# An antibody Fv against methionine–tRNA ligase

A methionine lies midway along a short, arginine-bearing stretch of methionine–tRNA ligase from Planctomycetota, offering a flexible, nonpolar side chain among charged neighbours. The binder facing it is an antibody Fv. All structures and effects on binding described here are computational predictions rather than measurements.

The target, possibly one domain of the enzyme: MSETTEVIQFEDFLKVKMRVGKVLEAHDHPNADKLIVLKVDLGNEQRQICAGLRGHYQADALVGRNIVVVTNLAPRMMRGQESNGMLLAASTADHTRVILLSPESDIPPGSPVS

The starting Fv: VH: DVQLQESGPSLVKPSQTLSLTCSVTGDSVENMQWSWIRKFPGNRLEYMGYVTNWGTTRYNPSLKSRISITRDTSKNQYYLDLNSVTTEDTATYYCANLNGDYWGQGTLVTVSA VL: DIVLTQSPATLSVTPGNSVSLSCRASQSVEEELHWYQQKSHESPRLLIKFADELHSGIPSRFSGSGSGTDFTLSINSVETEDFGMYFCQQAYSVSKTFGGGTKLEIK

Structure prediction before any mutation:
Amino acid sequence: MSETTEVIQFEDFLKVKMRVGKVLEAHDHPNADKLIVLKVDLGNEQRQICAGLRGHYQADALVGRNIVVVTNLAPRMMRGQESNGMLLAASTADHTRVILLSPESDIPPGSPVS
Amino acid sequence: DVQLQESGPSLVKPSQTLSLTCSVTGDSVENMQWSWIRKFPGNRLEYMGYVTNWGTTRYNPSLKSRISITRDTSKNQYYLDLNSVTTEDTATYYCANLNGDYWGQGTLVTVSA
Amino acid sequence: DIVLTQSPATLSVTPGNSVSLSCRASQSVEEELHWYQQKSHESPRLLIKFADELHSGIPSRFSGSGSGTDFTLSINSVETEDFGMYFCQQAYSVSKTFGGGTKLEIK
């Protein structure tokens, strides 16, 4: 990967809205071998999110975890499952390790992230 | 074996609400995501909207103020309500699961005075 | 809305010949493009899902290709049972849309 990274202004960063979400339910995506389908509590609403965690996490082990969710992406479909938001994860360049980003301590679902 | 069947009126007067039922057999209505599609004279298909397995709805923007899709898990049915119909709503209406594996047979609804 | 443009509108073919039907999207839909057949007085029938995956029970003379904005449905050696309407549908957006259809008819 070769790309030039542009410097953004603080106002650009503020356009991205992030909240803590709590995973209520999780299951492997029926039609995509790298995705897990999550039901996520964001405090004032619940959403379905598809995330590339399969093979790195067991779906049932995600239930009850806090995650960081970008909440203002346009919803789309991923192989027949709606995805309304994006969770954040760190990964190695070769994608052999994918690790969720999460608050260090418990905090209410829907708490803003900045 | 999932099967879908539409039911409802074949004739509706302008300005009334078109109400259709899709009866689902072979699985619980809460286990899949369900949609309504219609086919106009002239073979144009329009996706009307869907309801998810937790009850969230998504509607075609051209219909958003007039359409409602709901479900009743105790009856294993889901529904279409289309308000304020005109003759331009004359079409064959289909229920289907979101992924298009299963379709009802379709029901022709004519909107006429 | 994502607009799908199908061409040609009508395709006349002699049984035994092969055909290709085009679907073009107004923006990328990745591989989230499906093909349906609809014969007179029947419900739509899913043929190809996710651009190139043959649906269960569909004859292997049907195939799909493409990604992004340009997609093709191919029918090798058209049979008389294949005549009818063919629609593409994008399932990338929550606001799903169909193309205008291609009528496949006997020449």

Numbering is sequential along each chain. Binder residues are marked heavy or light, and unmarked residues belong to the target.

Initially that methionine, M77, meets heavy L98, light V94 and the backbone of light Y92. Light-chain glutamates pair with R76 and R79, heavy Y50 and heavy R58 engage E82, and heavy W54 rests against K39. Each mutant is built on and compared with the reference, the best design so far.

## Heavy N to T at 53, light H to N at 55

With heavy N to T at position 53 and light H to N at position 55, the mutant ranks better. Neither position, in CDR-H2 and CDR-L2 respectively, holds a steady target contact before or after, so the contacts leave the gain unexplained. Both mutations enter the reference.

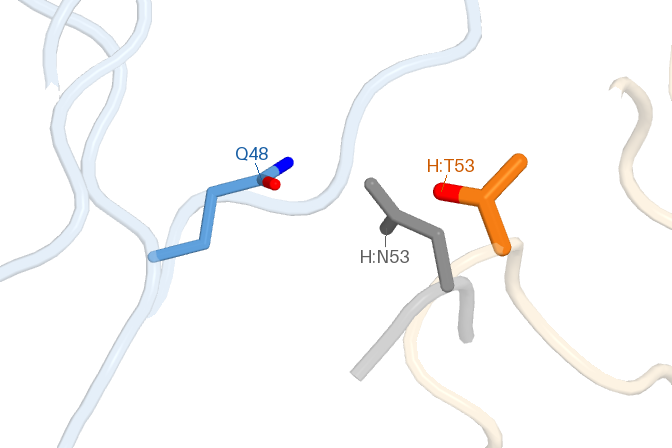
Heavy N to T at position 53 near Q48, with the old side chain gray, the new orange and the target blue. The close-ups each come from a single predicted structure, whose polar contacts are dashed; only those that persist from model to model count as bonds in the text.

## Light E to R at 32, light F to Y at 50

Light E to R at position 32 with light F to Y at position 50 ranks far worse. In the reference, light E32 in CDR-L1 forms a salt bridge with R76, lies against M78 and hydrogen-bonds to the R79 backbone, while light F50 in CDR-L2 covers R79. The mutant cannot be placed confidently. Repulsion between arginines is plausible, though the mutations are not separated.

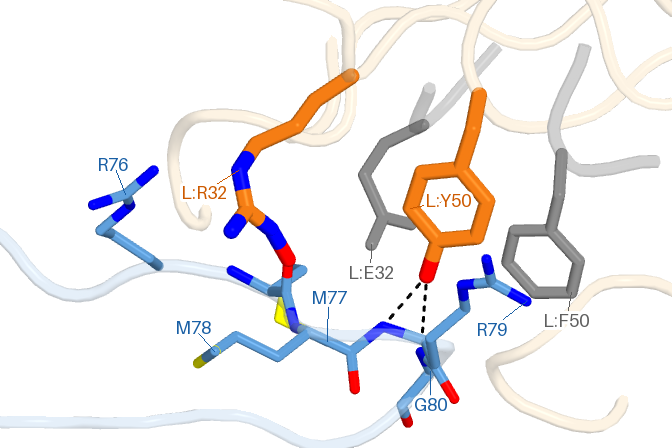
Light E to R at position 32 and F to Y at position 50, with R76, M78 and R79.

## Heavy N to K at 99

The modelled interface deteriorates with heavy N to K at position 99. This CDR-H3 asparagine grazes N31 and G80, whereas lysine finds no lasting partner. Heavy R58 gains packing against E82, but apparently too little to compensate.

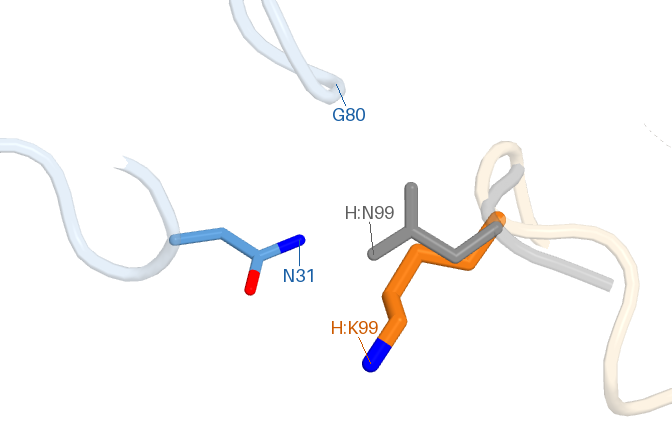
Heavy N to K at position 99, with N31 and G80.

## Light E to K at 32, light A to D at 91

Combining light E to K at position 32 with light A to D at position 91 ranks far worse. No reliable binding arrangement emerges. Lysine reverses the charge that pairs with R76, and aspartate puts a charge where the CDR-L3 alanine brushes nonpolar M77. Either could be responsible.

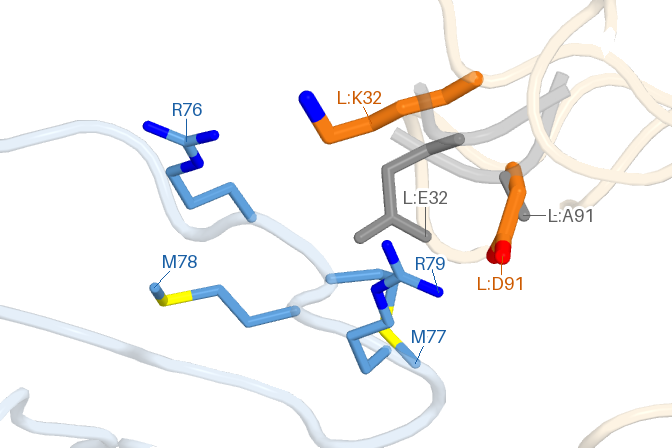
Light E to K at position 32 and A to D at position 91, with R76, M77 and R79.

## Heavy L to T at 98, light V to W at 94

Heavy L to T at position 98 plus light V to W at position 94 makes the modelled interface deteriorate sharply. In the reference, heavy L98 in CDR-H3 presses on M77, and light V94 in CDR-L3 nestles among P75, R76, M77 and E82. The mutant's placement is uncertain. Threonine may supply too little nonpolar surface, tryptophan too much bulk, or both.

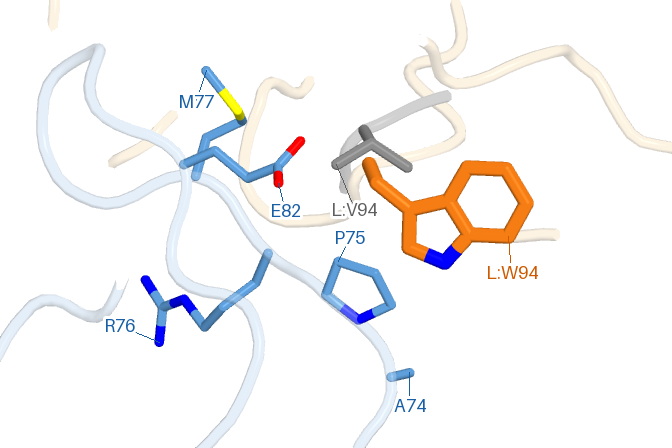
Light V to W at position 94, with P75, R76, M77 and E82.

## Heavy Y to L at 50

Heavy Y to L at position 50 ranks worse. In the reference, this CDR-H2 tyrosine lies against M77 and hydrogen-bonds to E82. Leucine does neither, and heavy L98 also loses M77, suggesting that hydrophobic character alone is insufficient here.

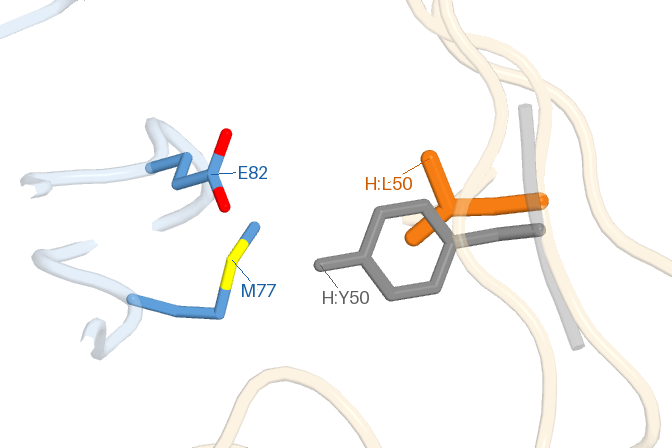
Heavy Y to L at position 50, with M77 and E82.

## Heavy Y to S at 50, heavy L to I at 98

A mutant carrying heavy Y to S at position 50 and heavy L to I at position 98 ranks far worse. Serine keeps a hydroxyl but loses the contacts with M77 and E82, probably for lack of reach. Isoleucine, branching nearer the backbone than leucine, only skims M77. Each mutation's share of the loss is unknown.

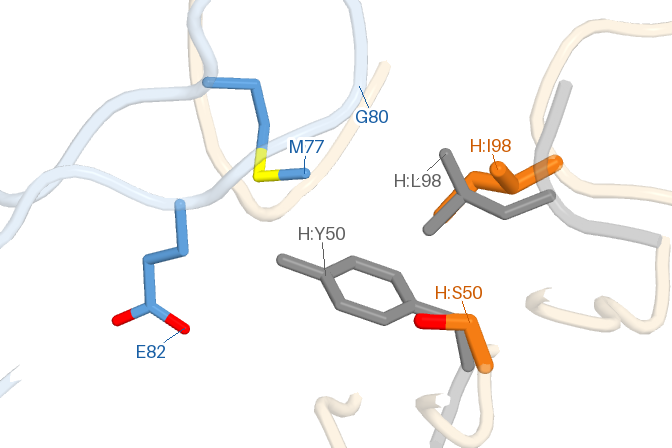
Heavy Y to S at position 50 and L to I at position 98, with M77, G80 and E82.

## Light S to A at 93

Light S to A at position 93 leaves the ranking essentially unchanged. Either residue at this CDR-L3 position has only marginal contact with M77, so the hydroxyl seems to contribute little. The reference keeps serine.

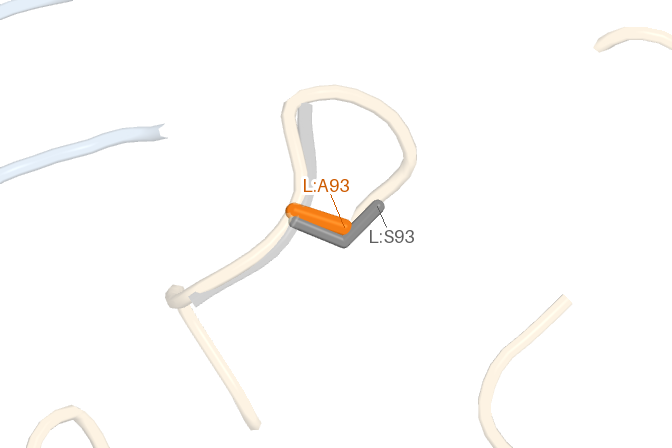
Light S to A at position 93, with no target residue near enough to draw.

## Heavy Y to R at 50, light F to S at 50

With heavy Y to R at position 50 and light F to S at position 50, the modelled interface deteriorates greatly. The pair removes the aromatic residues lying against M77 and R79, along with tyrosine's hydrogen bond to E82. Arginine could in principle pair with E82, but the predicted complex is too uncertain to show new contacts.

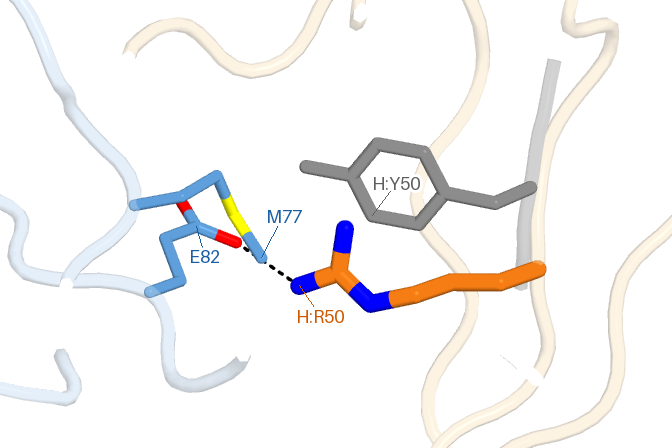
Heavy Y to R at position 50, with M77 and E82.

## Heavy Y to A at 50

The mutant with heavy Y to A at position 50 ranks worse. Alanine gives up tyrosine's contacts with M77 and E82, and heavy L98 again slips off M77. The ring may help hold the methionine against its other partners.

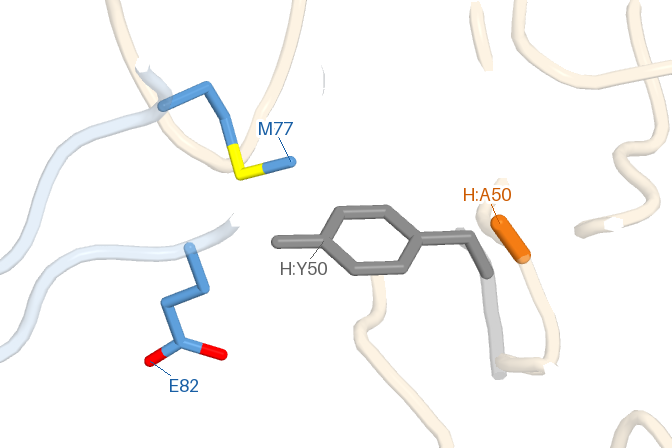
Heavy Y to A at position 50, with M77 and E82.

## Light K to M at 96

With light K to M at position 96, the modelled interface improves. The CDR-L3 lysine hardly meets M77, whereas methionine settles against it. Similar length without a charge probably suits this nonpolar neighbour. Elsewhere, heavy W54 gains a hydrogen bond to E25 and packing against H27 and V37, suggesting that the Fv seats itself differently. This mutant becomes the reference.

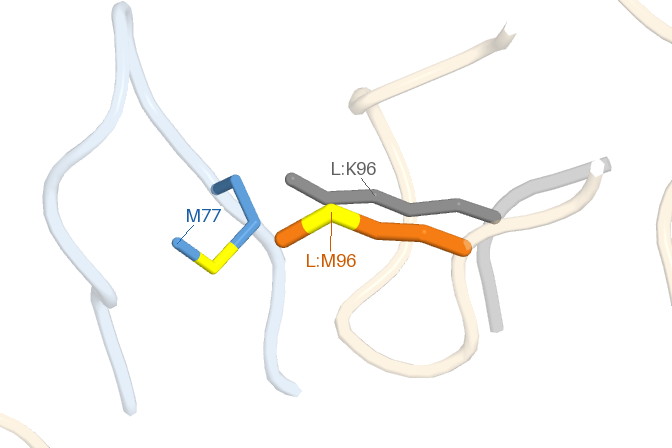
Light K to M at position 96, with M77.

## Heavy L to K at 98

Heavy L to K at position 98 ranks far worse. Leucine now lies against both M77 and G80. Lysine keeps the M77 contact and hydrogen-bonds to the G80 backbone, but heavy Q33 loses its own bond to that backbone, heavy Y50 leaves M77, and heavy W54 loses its bond to E25. Accommodating the charge appears to disturb the surrounding interface.

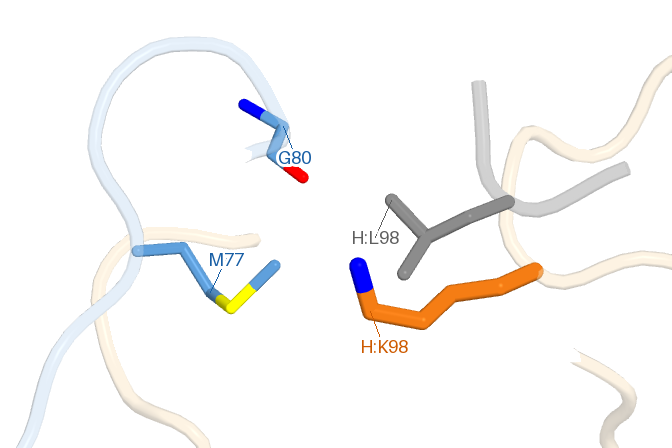
Heavy L to K at position 98, with M77 and G80.

## Light V to W at 94

On its own, light V to W at position 94 ranks far worse. Valine fits against P75, R76, M77 and E82, while tryptophan retains only P75. Heavy W54 also loses its bond to E25 and its packing against H27 and V37. The large ring probably pushes the Fv out of position.

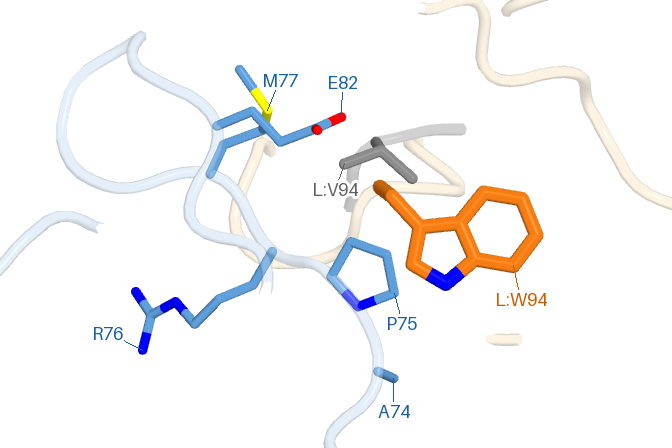
Light V to W at position 94, with P75, R76, M77 and E82.

## Heavy Y to H at 50

The modelled interface deteriorates with heavy Y to H at position 50. Histidine holds neither M77 nor E82, and heavy W54 loses its recent gains at E25, H27 and V37. A smaller polar ring seems unable to match tyrosine's reach.

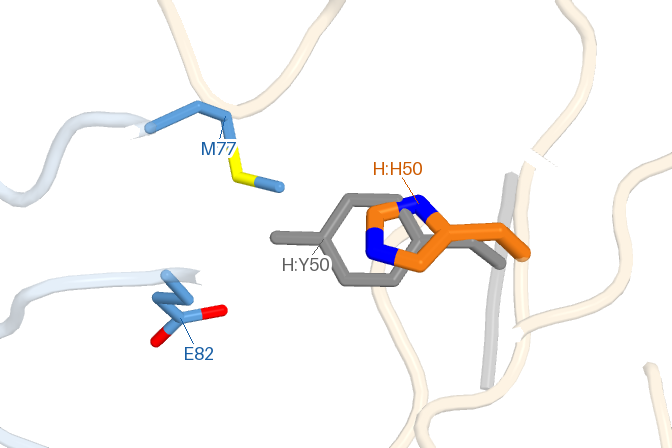
Heavy Y to H at position 50, with M77 and E82.

## Heavy T to Q at 53, light M to F at 96

Together, heavy T to Q at position 53 and light M to F at position 96 rank worse. Glutamine brushes Q81 where threonine has no steady partner, and phenylalanine keeps methionine's contact with M77. However, heavy W54 loses its hold on E25 and H27. Either the rigid ring or the longer neighbour of heavy W54 could cause that shift.

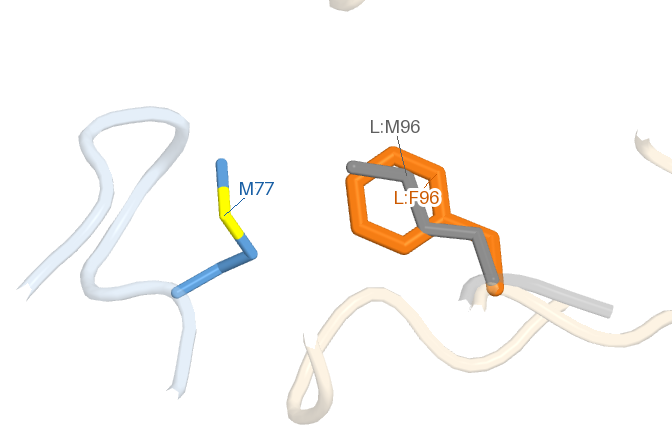
Light M to F at position 96, with M77.

## Light F to M at 50, light E to W at 53

Light F to M at position 50 with light E to W at position 53 ranks worse. Both new CDR-L2 side chains lie against R79, as phenylalanine does, but glutamate's salt bridge to it disappears. Packing may be a poor substitute for charge pairing, although the change at position 50 could also contribute.

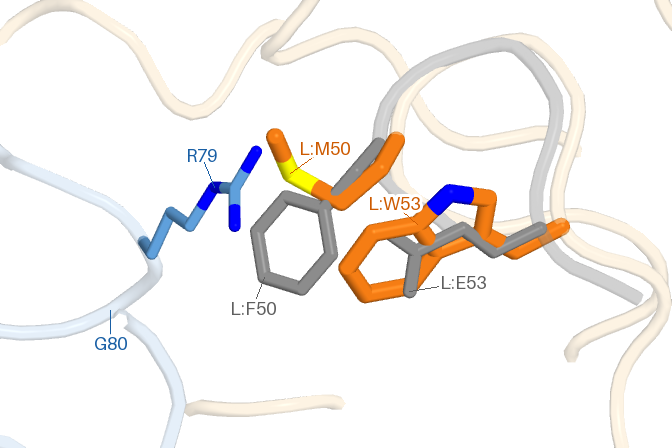
Light F to M at position 50 and E to W at position 53, with R79 and G80.

## The resulting design

The best design carries heavy N to T at position 53, light H to N at position 55 and light K to M at position 96. It ranks far better than the start, and its interface is predicted with moderate confidence.

Its sequence: VH: DVQLQESGPSLVKPSQTLSLTCSVTGDSVENMQWSWIRKFPGNRLEYMGYVTTWGTTRYNPSLKSRISITRDTSKNQYYLDLNSVTTEDTATYYCANLNGDYWGQGTLVTVSA VL: DIVLTQSPATLSVTPGNSVSLSCRASQSVEEELHWYQQKSHESPRLLIKFADELNSGIPSRFSGSGSGTDFTLSINSVETEDFGMYFCQQAYSVSMTFGGGTKLEIK

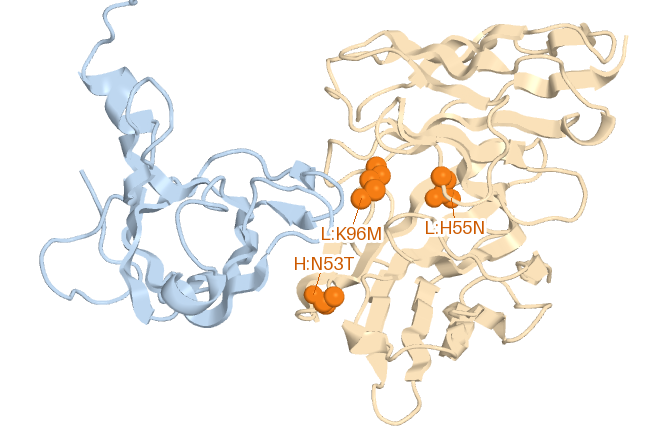
The whole final complex, with the target pale blue, the binder pale orange and side chains that differ from the start as orange spheres.

## What this target wants

The predictions favor uncharged, closely fitting side chains around M77: leucine at heavy 98, a compact valine at light 94 and methionine at light 96. At heavy 50 they prefer tyrosine, which reaches both M77 and E82, to every replacement tried.

Around this centre they favor complementary charges, with light E30 and light E32 facing R76, light E53 facing R79 beside the ring of light F50, and heavy R58 facing E82. The best model also has heavy Q33 and light Y92 bonding to the target backbone, and heavy W54 spread across the strands bearing E25, H27 and V37, though no mutant tests those positions directly.

The predictions argue against lysine beside M77, great bulk at light 94 and shorter side chains at heavy 50. Less certainly, because the evidence comes from paired mutations, they also disfavor reversing or removing the negative charges that face the target's arginines.